# A minibinder for large ribosomal subunit protein uL1

The target is large ribosomal subunit protein uL1.

Target sequence: MAKKGKKYQDALKQIDANKVYTAEEAVELAKKIDFAKFDATVEVAFRLGVDPKKADQQIRGAVVLPNGTGKTQRVLVFAKGEKAKEAEAAGADYVGESEFVEKINQGWFDFDVIVATPDMMGEVGKLGRVLGPKGLMPNPKTGTVTMDVTKAVNEIKAGKVEYRVDKAGNVHAAIGKVSFDAAKLVENFRTVNDVLQKAKPAAAKGTYVKNLSVTTTFGPGIKVDPASL

Starting binder sequence: DDDDDDDDEEERRYRRLVRRVYRRYVRIFDKYDRLFDRYMENGGDDDEYFDRQYERLERLEFRLYKLIIRILKYMEEQGFNADFEEILQ

Computed backbone of the complex, before any changes:
Amino acid sequence: MAKKGKKYQDALKQIDANKVYTAEEAVELAKKIDFAKFDATVEVAFRLGVDPKKADQQIRGAVVLPNGTGKTQRVLVFAKGEKAKEAEAAGADYVGESEFVEKINQGWFDFDVIVATPDMMGEVGKLGRVLGPKGLMPNPKTGTVTMDVTKAVNEIKAGKVEYRVDKAGNVHAAIGKVSFDAAKLVENFRTVNDVLQKAKPAAAKGTYVKNLSVTTTFGPGIKVDPASL
Amino acid sequence: DDDDDDDDEEERRYRRLVRRVYRRYVRIFDKYDRLFDRYMENGGDDDEYFDRQYERLERLEFRLYKLIIRILKYMEEQGFNADFEEILQ
């Protein structure tokens, strides 16, 4: 769509290229200059001073945002017996065993997050080639492989976001929607920052947060001063 | 009192053992991540290689899970607190 060229450039002109904004300033500006015709996602990007090739410098986890993400997550739980009943009571959208393996293989993806008990990972594993590339494989580091399915479902429904450092050292995380009050977005932003600070690998050298930015789905990135968080 | 000290030490030993085995369990998922990343780098090709490597990791994962369950069952039999989530804190 040709709108990215002009509307993007118009939004870009509203950003002072020589300024590093506070978190509040950047969030307010991102909301102001957004030009999407829908309620866009506000995303933050951390460039971290880690070597993601080294096992002891990997970063992966999840955090529940105090103001949620603005998106209602549909949760599929793989669980047996009493754990299946617990998942249903917690409000999981789908609960089952091998029947969902067949549905997913046939192209059914009416869910956003998978939770599995460890004894169900054999069934989930049959879907590895399908789920892995989509980022849907459950993992204990994000709380999606767990014996406590009630906690997992509750946290996802409350606005849990997953984070993972990529091969370039970046972490991306959604912090809400453009329609959120700026204060709510800033609180979510501080929450993500706090958890990443606590996740700093002991082996990391130099400046940990090298670059920090806020953007919306179609908007330009806005540089943020890490010290403002 | 004296008997409480002996039980507390044994319980702490088993809690440490559970944590140690669990760390190995979690590391299997790091290997899953690397396998998924490699599969995507190859454009989603070589399904048979992916399936064999995934199956190997899955077997190890399941063995570690069963070991955790066995340790927790033993702790219950000894009257120790075998609440897995509490142990992981």
């Amino acid at each position: 769509m040709a709108k990215k060229g002009k509307k993007y450039q118009d939004a870009l002109k509203q950003i002072d290229a020589n300024k590093v904004y506070t978190a509040e300033e950047a969030v307010e500006l991102a909301k102001k200059i957004d030009f999407a015709k829908f309620d866009a996602t506000v995303e933050v990007a951390f460039r971290l001073g880690v070597d993601p090739k080294k096992a002891d410098q990997q970063i992966r986890g999840a955090v529940v945002l105090p103001n949620g993400t603005g998106k209602t997550q549909r949760v599929l739980v793989f669980a047996k017996g009493e754990k299946a009943k617990e998942a249903e009571a917690a409000g999981a959208d789908y609960v089952g065993e091998s029947e969902f393996v067949e549905k997913i293989n046939q192209g059914w993806f009416d869910f956003d997050v998978i939770v599995a008990t460890p004894d169900m990972m054999g069934e989930v594993g049959k879907l590895g080639r399908v789920l892995g590339p989509k980022g849907l494989m459950p993992n204990p580091k994000t709380g999606t492989v767990t014996m406590d399915v009630t906690k997992a479902v509750n946290e996802i429904k409350a606005g849990k976001v997953e984070y993972r450092v990529d091969k370039a050292g970046n972490v991306h995380a959604a912090i809400g929607k453009v329609s959120f009050d700026a204060a709510k977005l800033v609180e979510n932003f501080r929450t993500v920052n706090d958890v990443l600070q606590k996740a700093k690998p002991a082996a990391a050298k130099g400046t940990y947060v090298k670059n920090l930015s806020v953007t919306t789905t179609f908007g330009p990135g806005i540089k943020v001063d890490p010290a403002s968080l | 009192d004296d008997d409480d000290d002996d039980d507390d030490e044994e319980e702490r030993r088993y809690r440490r053992l559970v944590r140690r085995v669990y760390r190995r369990y979690v590391r299997i998922f790091d290997k899953y991540d690397r396998l998924f990343d490699r599969y995507m780098e190859n454009g989603g090709d070589d399904d048979e290689y992916f399936d064999r490597q995934y199956e190997r990791l899955e077997r190890l994962e399941f063995r570690l899970y069963k070991l955790i369950i066995r340790i927790l069952k033993y702790m219950e039999e000894q009257g120790f607190n075998a609440d897995f989530e509490e142990i992981l804190q």

All structures and outcomes here are computed predictions, and none has been confirmed by experiment.

## The nonpolar patch and its margins

The first design carries F29L+Y65N and is predicted to bind far worse than the starting binder, which remains the current lead. Originally, binder Phe29 lies against target Met121, Asn139, Pro140 and Val145, while binder Tyr65 covers target Pro118, Asp119 and Met147. The variant has no reliable placement on the target. Removing two rings from a largely nonpolar surface is a plausible cause, though the edits cannot be judged separately.

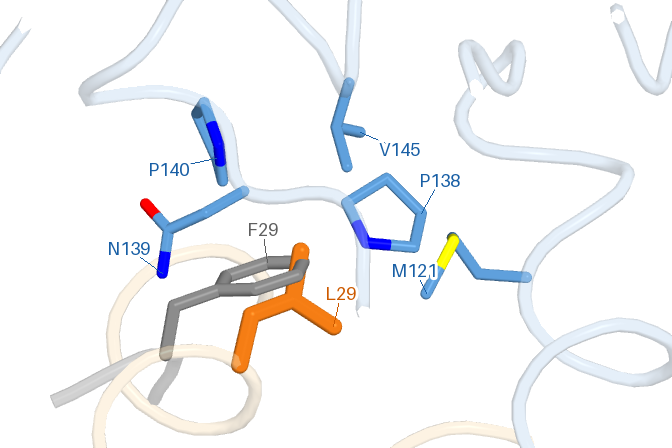
F29L beside target Met121, Asn139, Pro140 and Val145, with the old side chain in gray, the new one in orange and target residues in blue. The close-ups each come from a single predicted structure, whose polar contacts are dashed; a bond that most other predictions lack is treated as absent in the text.

The E85R design is expected to associate about as readily as the current lead, and the edit is not kept. Glu85, in the binder's third helix, rests against target Asp148, and arginine does the same. Reversing the charge beside an aspartate might seem attractive, but no salt bridge appears, and binder Ile69 loses touch with target Met147.

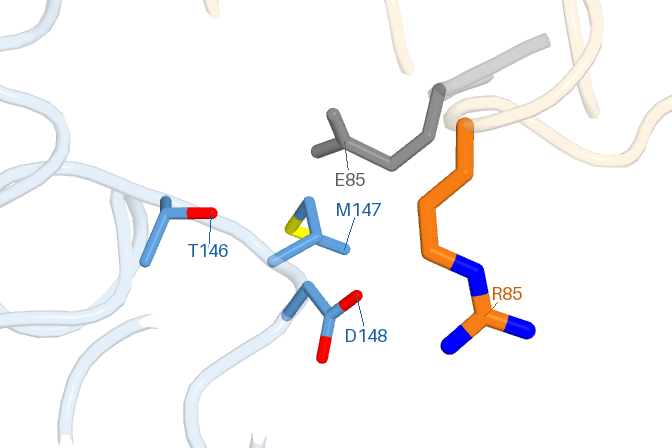
E85R near target Thr146, Met147 and Asp148.

With E41T+F84M, the binder is predicted to hold the target less firmly. Binder Glu41 forms a salt bridge with target Lys167, which the short, neutral threonine only grazes. Binder Phe84 leans on target Met147, which its methionine replacement hardly reaches, and binder Tyr65 and Ile69 also part from Met147. A new salt bridge between binder Glu85 and target Lys151 apparently does not make up the difference.

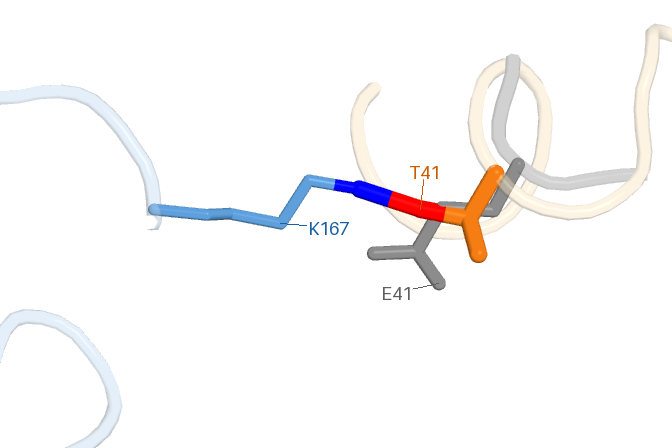
E41T beside target Lys167.

## Aromatic positions on the first two helices

Compared with the current lead, the binder carrying Y25D+Y54F shows a large loss of predicted affinity. Binder Tyr25 ordinarily contacts target Val145, and binder Tyr54 meets target Gly125 and Met137. The modelled complex becomes too uncertain to read. Placing a carboxylate beside a valine is chemically harsher than removing a hydroxyl, but either edit could contribute.

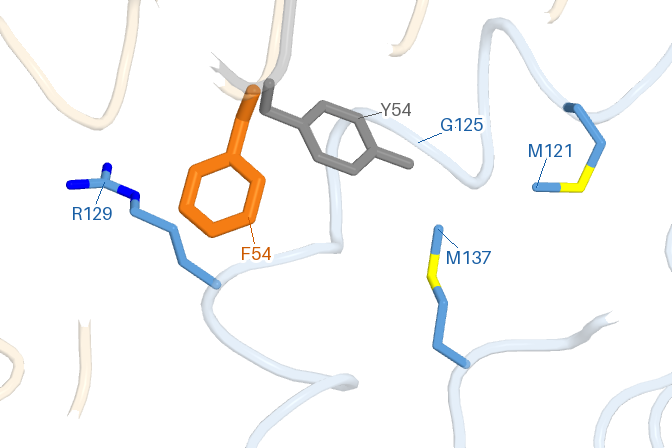
Y54F among target Met121, Gly125, Arg129 and Met137.

Predicted binding after F29V+E41S is far worse than that of the current lead, and no dependable bound arrangement emerges. Valine is probably too short to span the surface that binder Phe29 covers between target Met121 and Val145, and serine cannot reproduce the salt bridge from binder Glu41 to target Lys167. Both replacements are also rather poor helix formers.

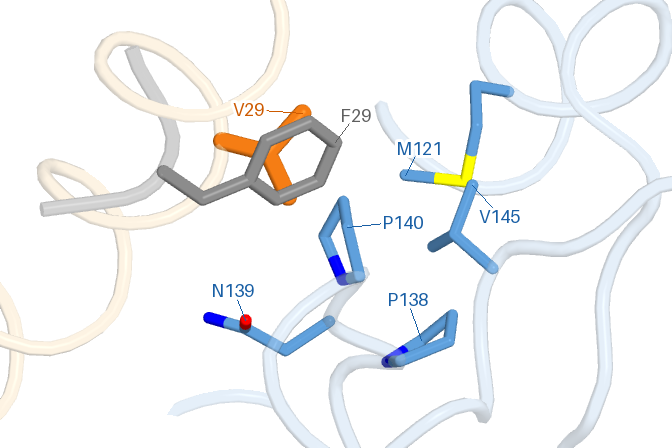
F29V facing target Met121, Asn139, Pro140 and Val145.

Against the current lead, the Y65W design wins on predicted affinity. Tryptophan, on the binder's second helix, keeps the tyrosine's contacts with target Pro118 and Met147 and gives up target Asp119. Its broader ring probably suits the nonpolar proline and methionine. Packing also shifts farther away, where binder Tyr32 replaces Phe36 against target Met137 and binder Phe50 leaves target Gly128 and Arg129. Made alone, this edit earns the credit, and the design becomes the current lead.

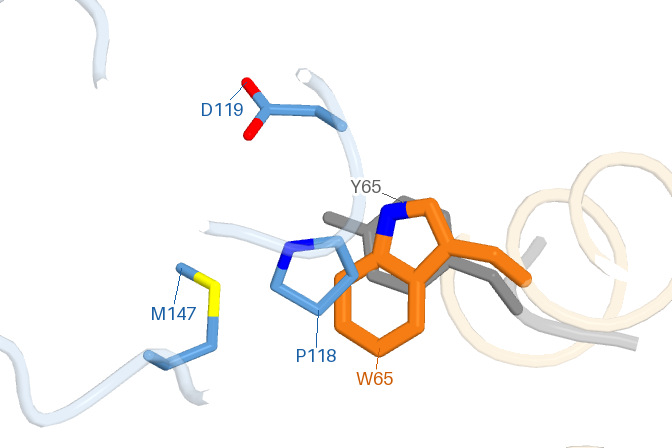
Y65W beside target Pro118, Asp119 and Met147.

## The target loop around Met137 and Lys141

Next to the current lead, the D30E design is predicted to bind worse. Binder Asp30 forms a salt bridge with target Lys141, and glutamate preserves it, although binder Glu58 loses a contact with target Lys126. The longer side chain may make the same pairing at a greater conformational cost, but the local contacts do not explain the decline.

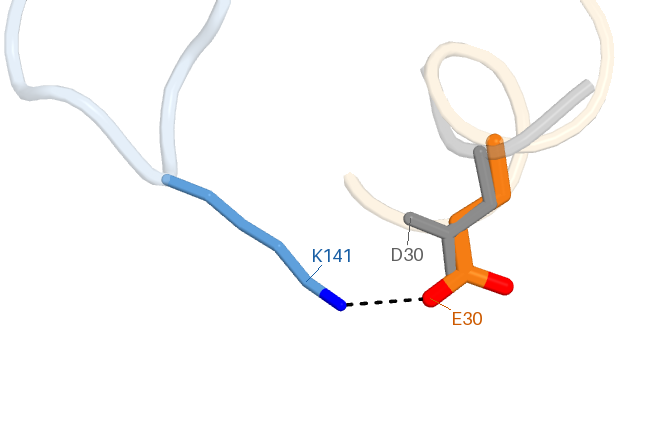
D30E opposite target Lys141.

The F29K+F36Y design is expected to associate far less readily than the current lead. Binder Phe36 touches target Gly132, but the variant cannot be placed with enough certainty to say what tyrosine does there. Lysine is the likelier culprit, since it brings a charge to where binder Phe29 nestles against target Met121, Pro140 and Val145.

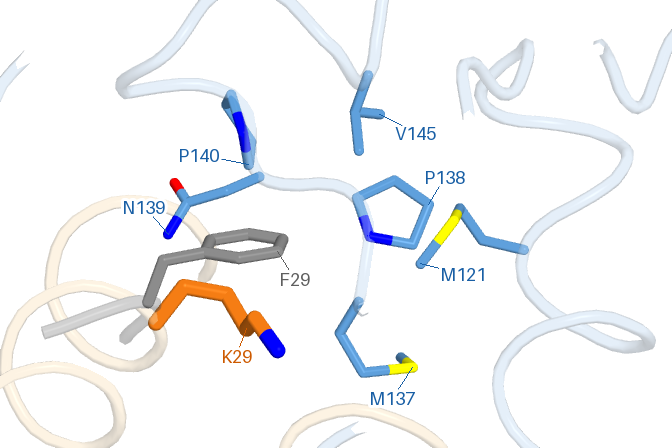
F29K among target Met121, Met137, Asn139, Pro140 and Val145.

With Y32R+F62L, the binder is modelled as holding the target far less firmly, and its position is poorly defined. In the current lead, binder Tyr32 lies on target Met137 and binder Phe62 on target Asp119. One ring gives way to a charged group and the other to a smaller side chain, so lost aromatic packing at either site could be responsible.

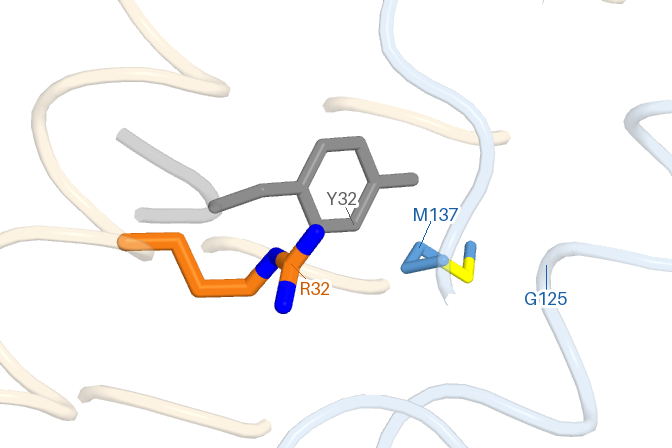
Y32R near target Gly125 and Met137.

Compared with the current lead, the binder carrying Y22F+F36Y shows a loss of computed affinity. Binder residue 22 only brushes target Pro140 with either ring. Binder Tyr36 keeps the contact with target Gly132 and adds Gly128 and Met137, but binder Tyr32 leaves Met137 and binder Tyr39 leaves target Pro133, among other shifts. Broader contact at one position need not improve the whole interface, and the share due to each edit is unclear.

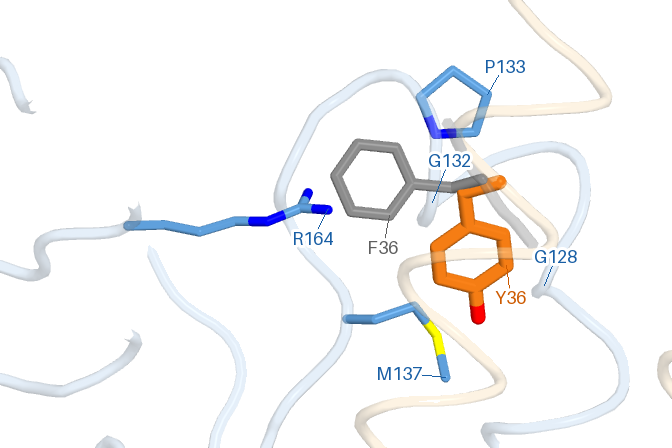
F36Y with target Gly128, Gly132, Pro133, Met137 and Arg164.

## The target's glycine-rich helical surface

Predicted binding after E61L is far worse than that of the current lead. Binder Glu61 only skims target Met121 and Gly122, and leucine makes no lasting contact. Elsewhere, despite some new packing, binder Asp33 separates from target Arg164, and binder Tyr39 from target Arg129 and Pro133. The faint local contacts cannot account for so large an effect, so the glutamate may influence how the binder sits as a whole.

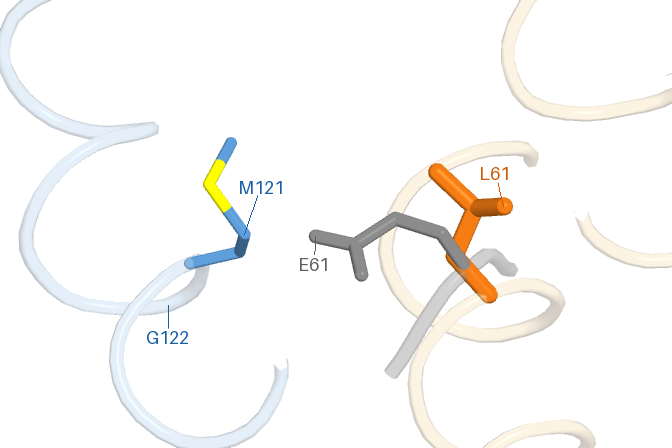
E61L beside target Met121 and Gly122.

Against the current lead, the Y32R+D47A design loses heavily on predicted affinity, leaving no trustworthy model of the complex. The edits remove the ring of binder Tyr32 from target Met137 and the carboxylate of binder Asp47 from its salt bridge with target Arg129. Both designs containing Y32R fare very badly, perhaps because arginine is unwelcome at this spot on a basic target surface, but the edit is never tested alone.

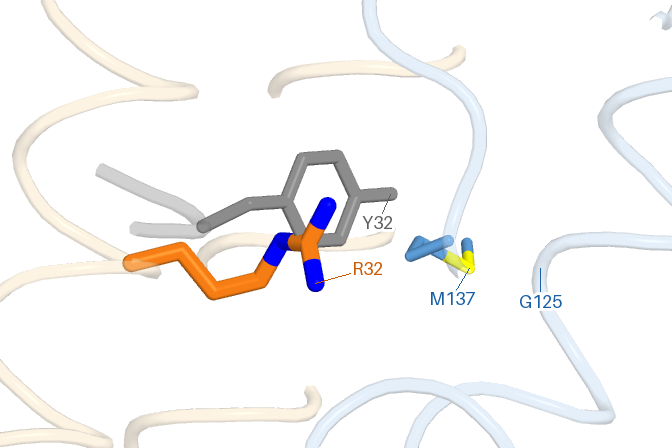
Y32R with target Gly125 and Met137.

Next to the current lead, the Y32H+Y54F design is predicted to bind worse. Binder Tyr32 touches target Met137, and binder Tyr54 touches target Gly128 and Arg129, whereas neither replacement stays in contact. The salt bridge from binder Asp47 to target Arg129 also disappears, although binder Asp33 gains a hydrogen bond to target Asn139. The smaller histidine ring, the missing hydroxyl at position 54, or both may loosen this region.

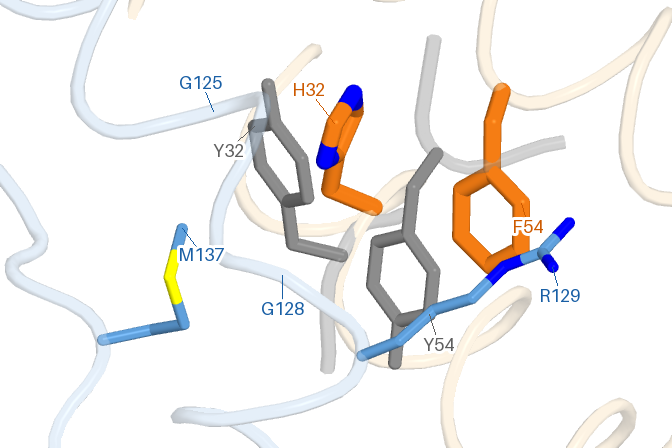
Y32H+Y54F near target Gly125, Gly128, Arg129 and Met137.

The F29S+Y39E design is expected to associate far less readily than the current lead, and its docking is uncertain. Serine offers little to replace binder Phe29 against target Met121 and Pro140. Glutamate could in principle pair with target Arg129, but it lacks the flat face that binder Tyr39 presents to that arginine and to target Pro133.

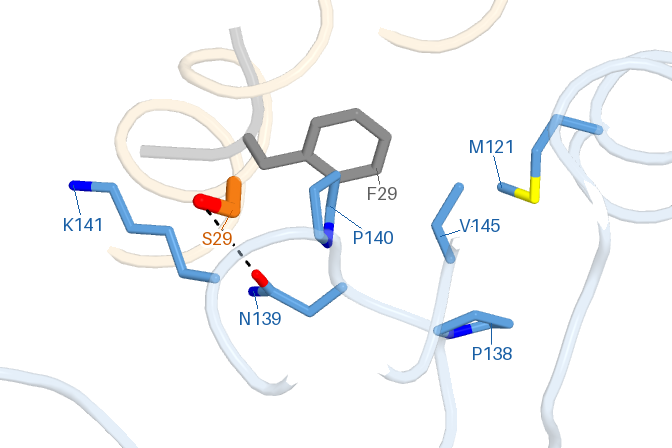
F29S facing target Met121, Asn139, Pro140, Lys141 and Val145.

## Around target Gly132 and Pro133, and outside the interface

With D2P+F36Y, the binder is predicted to hold the target more firmly, and both edits join Y65W in the current lead. Binder residue 2 has no persistent contact before or after. Binder Tyr36 retains target Gly132 and takes over target Met137 from binder Tyr32, while binder Tyr54 gains a hydrogen bond to the backbone of target Gly125. This rearrangement may help, yet F36Y fares worse when paired with Y22F on the same background. The partner edit evidently matters, so tyrosine cannot take sole credit.

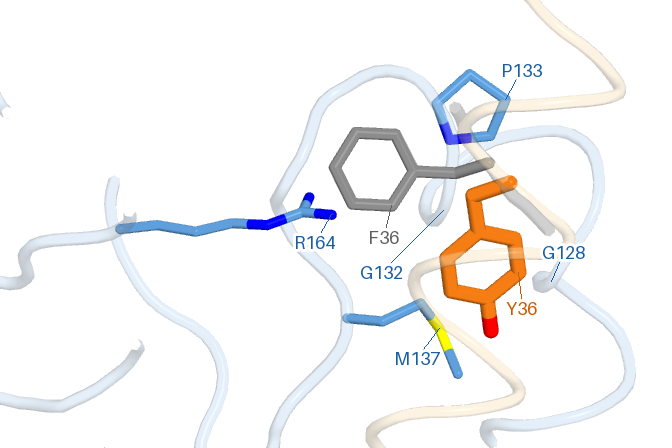
F36Y among target Gly128, Gly132, Pro133, Met137 and Arg164.

Compared with the current lead, the binder carrying M40K+I69R shows a gain in predicted affinity, and both edits are carried forward. Binder Lys40 rests on target Pro133 as methionine does, presumably through the nonpolar stem of its side chain. Binder residue 69 makes no sustained contact as either isoleucine or arginine. Charged tips may suit these positions if they face water, but the contacts do not explain the gain.

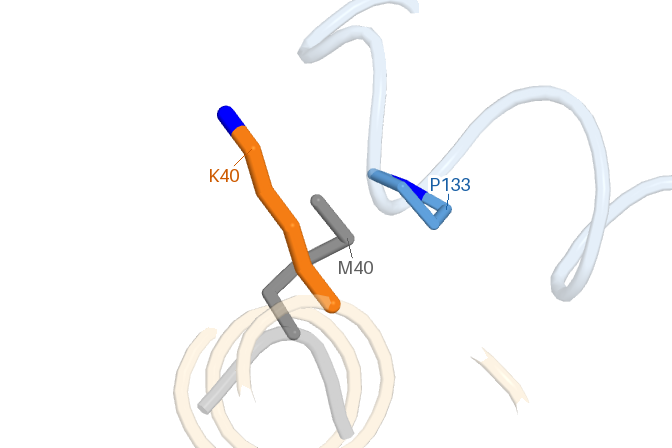
M40K beside target Pro133.

Predicted binding after D8P+D45A is roughly on par with that of the current lead, which stays unchanged. Binder Asp8 lies early in the first helix and Asp45 in the loop that follows it. Neither position engages the target before or after editing, which fits the neutral outcome.

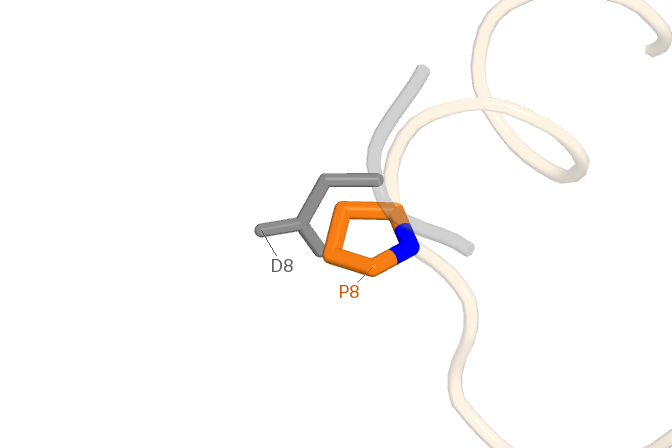
D8P on the binder, with no target residue close enough to be drawn.

## What the target wants from a binder

The best design combines D2P+F36Y+M40K+Y65W+I69R. It is predicted to bind far better than the starting binder, through a confidently modelled interface.

Final binder sequence: DPDDDDDDEEERRYRRLVRRVYRRYVRIFDKYDRLYDRYKENGGDDDEYFDRQYERLERLEFRLWKLIRRILKYMEEQGFNADFEEILQ

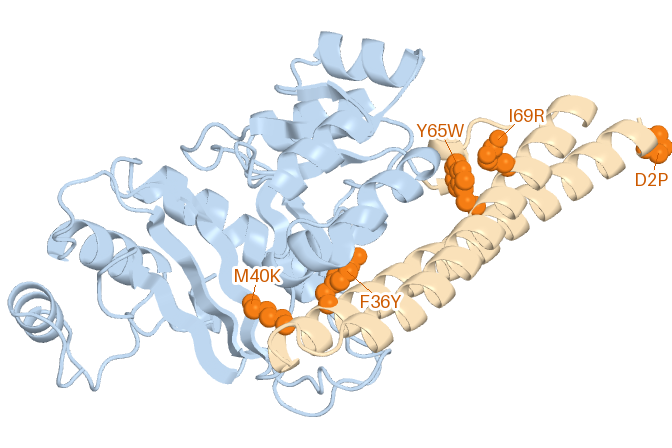
The whole final complex, with the target in pale blue, the binder in pale orange and side chains that differ from the start as orange spheres.

The predictions favor aromatic side chains along the target's nonpolar surface. Binder Phe29 covers target Met121, Pro140 and Val145, and every design replacing it fares far worse, though each carries a second edit. Tryptophan at binder position 65, against target Pro118 and Met147, is the only improvement traced to a single edit. Binder Tyr36, Tyr39, Phe50, Tyr54 and Phe62 line the target stretch from Met121 to Met137, where glycines probably let flat rings approach the backbone.

Around these rings, the predictions favor acidic side chains facing basic ones. Binder Asp30 pairs with target Lys141, and aspartate is preferred there to glutamate. Binder Asp33, Asp37 and Glu41 pair with target Arg60, Arg164 and Lys167, respectively, while binder Asp47 and Asp51 share target Arg129. Lysine is accommodated at binder position 40, beside target Pro133.

The predictions disfavor designs that trade interface rings for smaller or charged side chains, including at binder Tyr25 and Tyr32, or that remove salt-bridging acids, although this evidence comes from paired edits. They also strongly favor glutamate over leucine at binder position 61, so a residue with little direct contact is not necessarily free to change.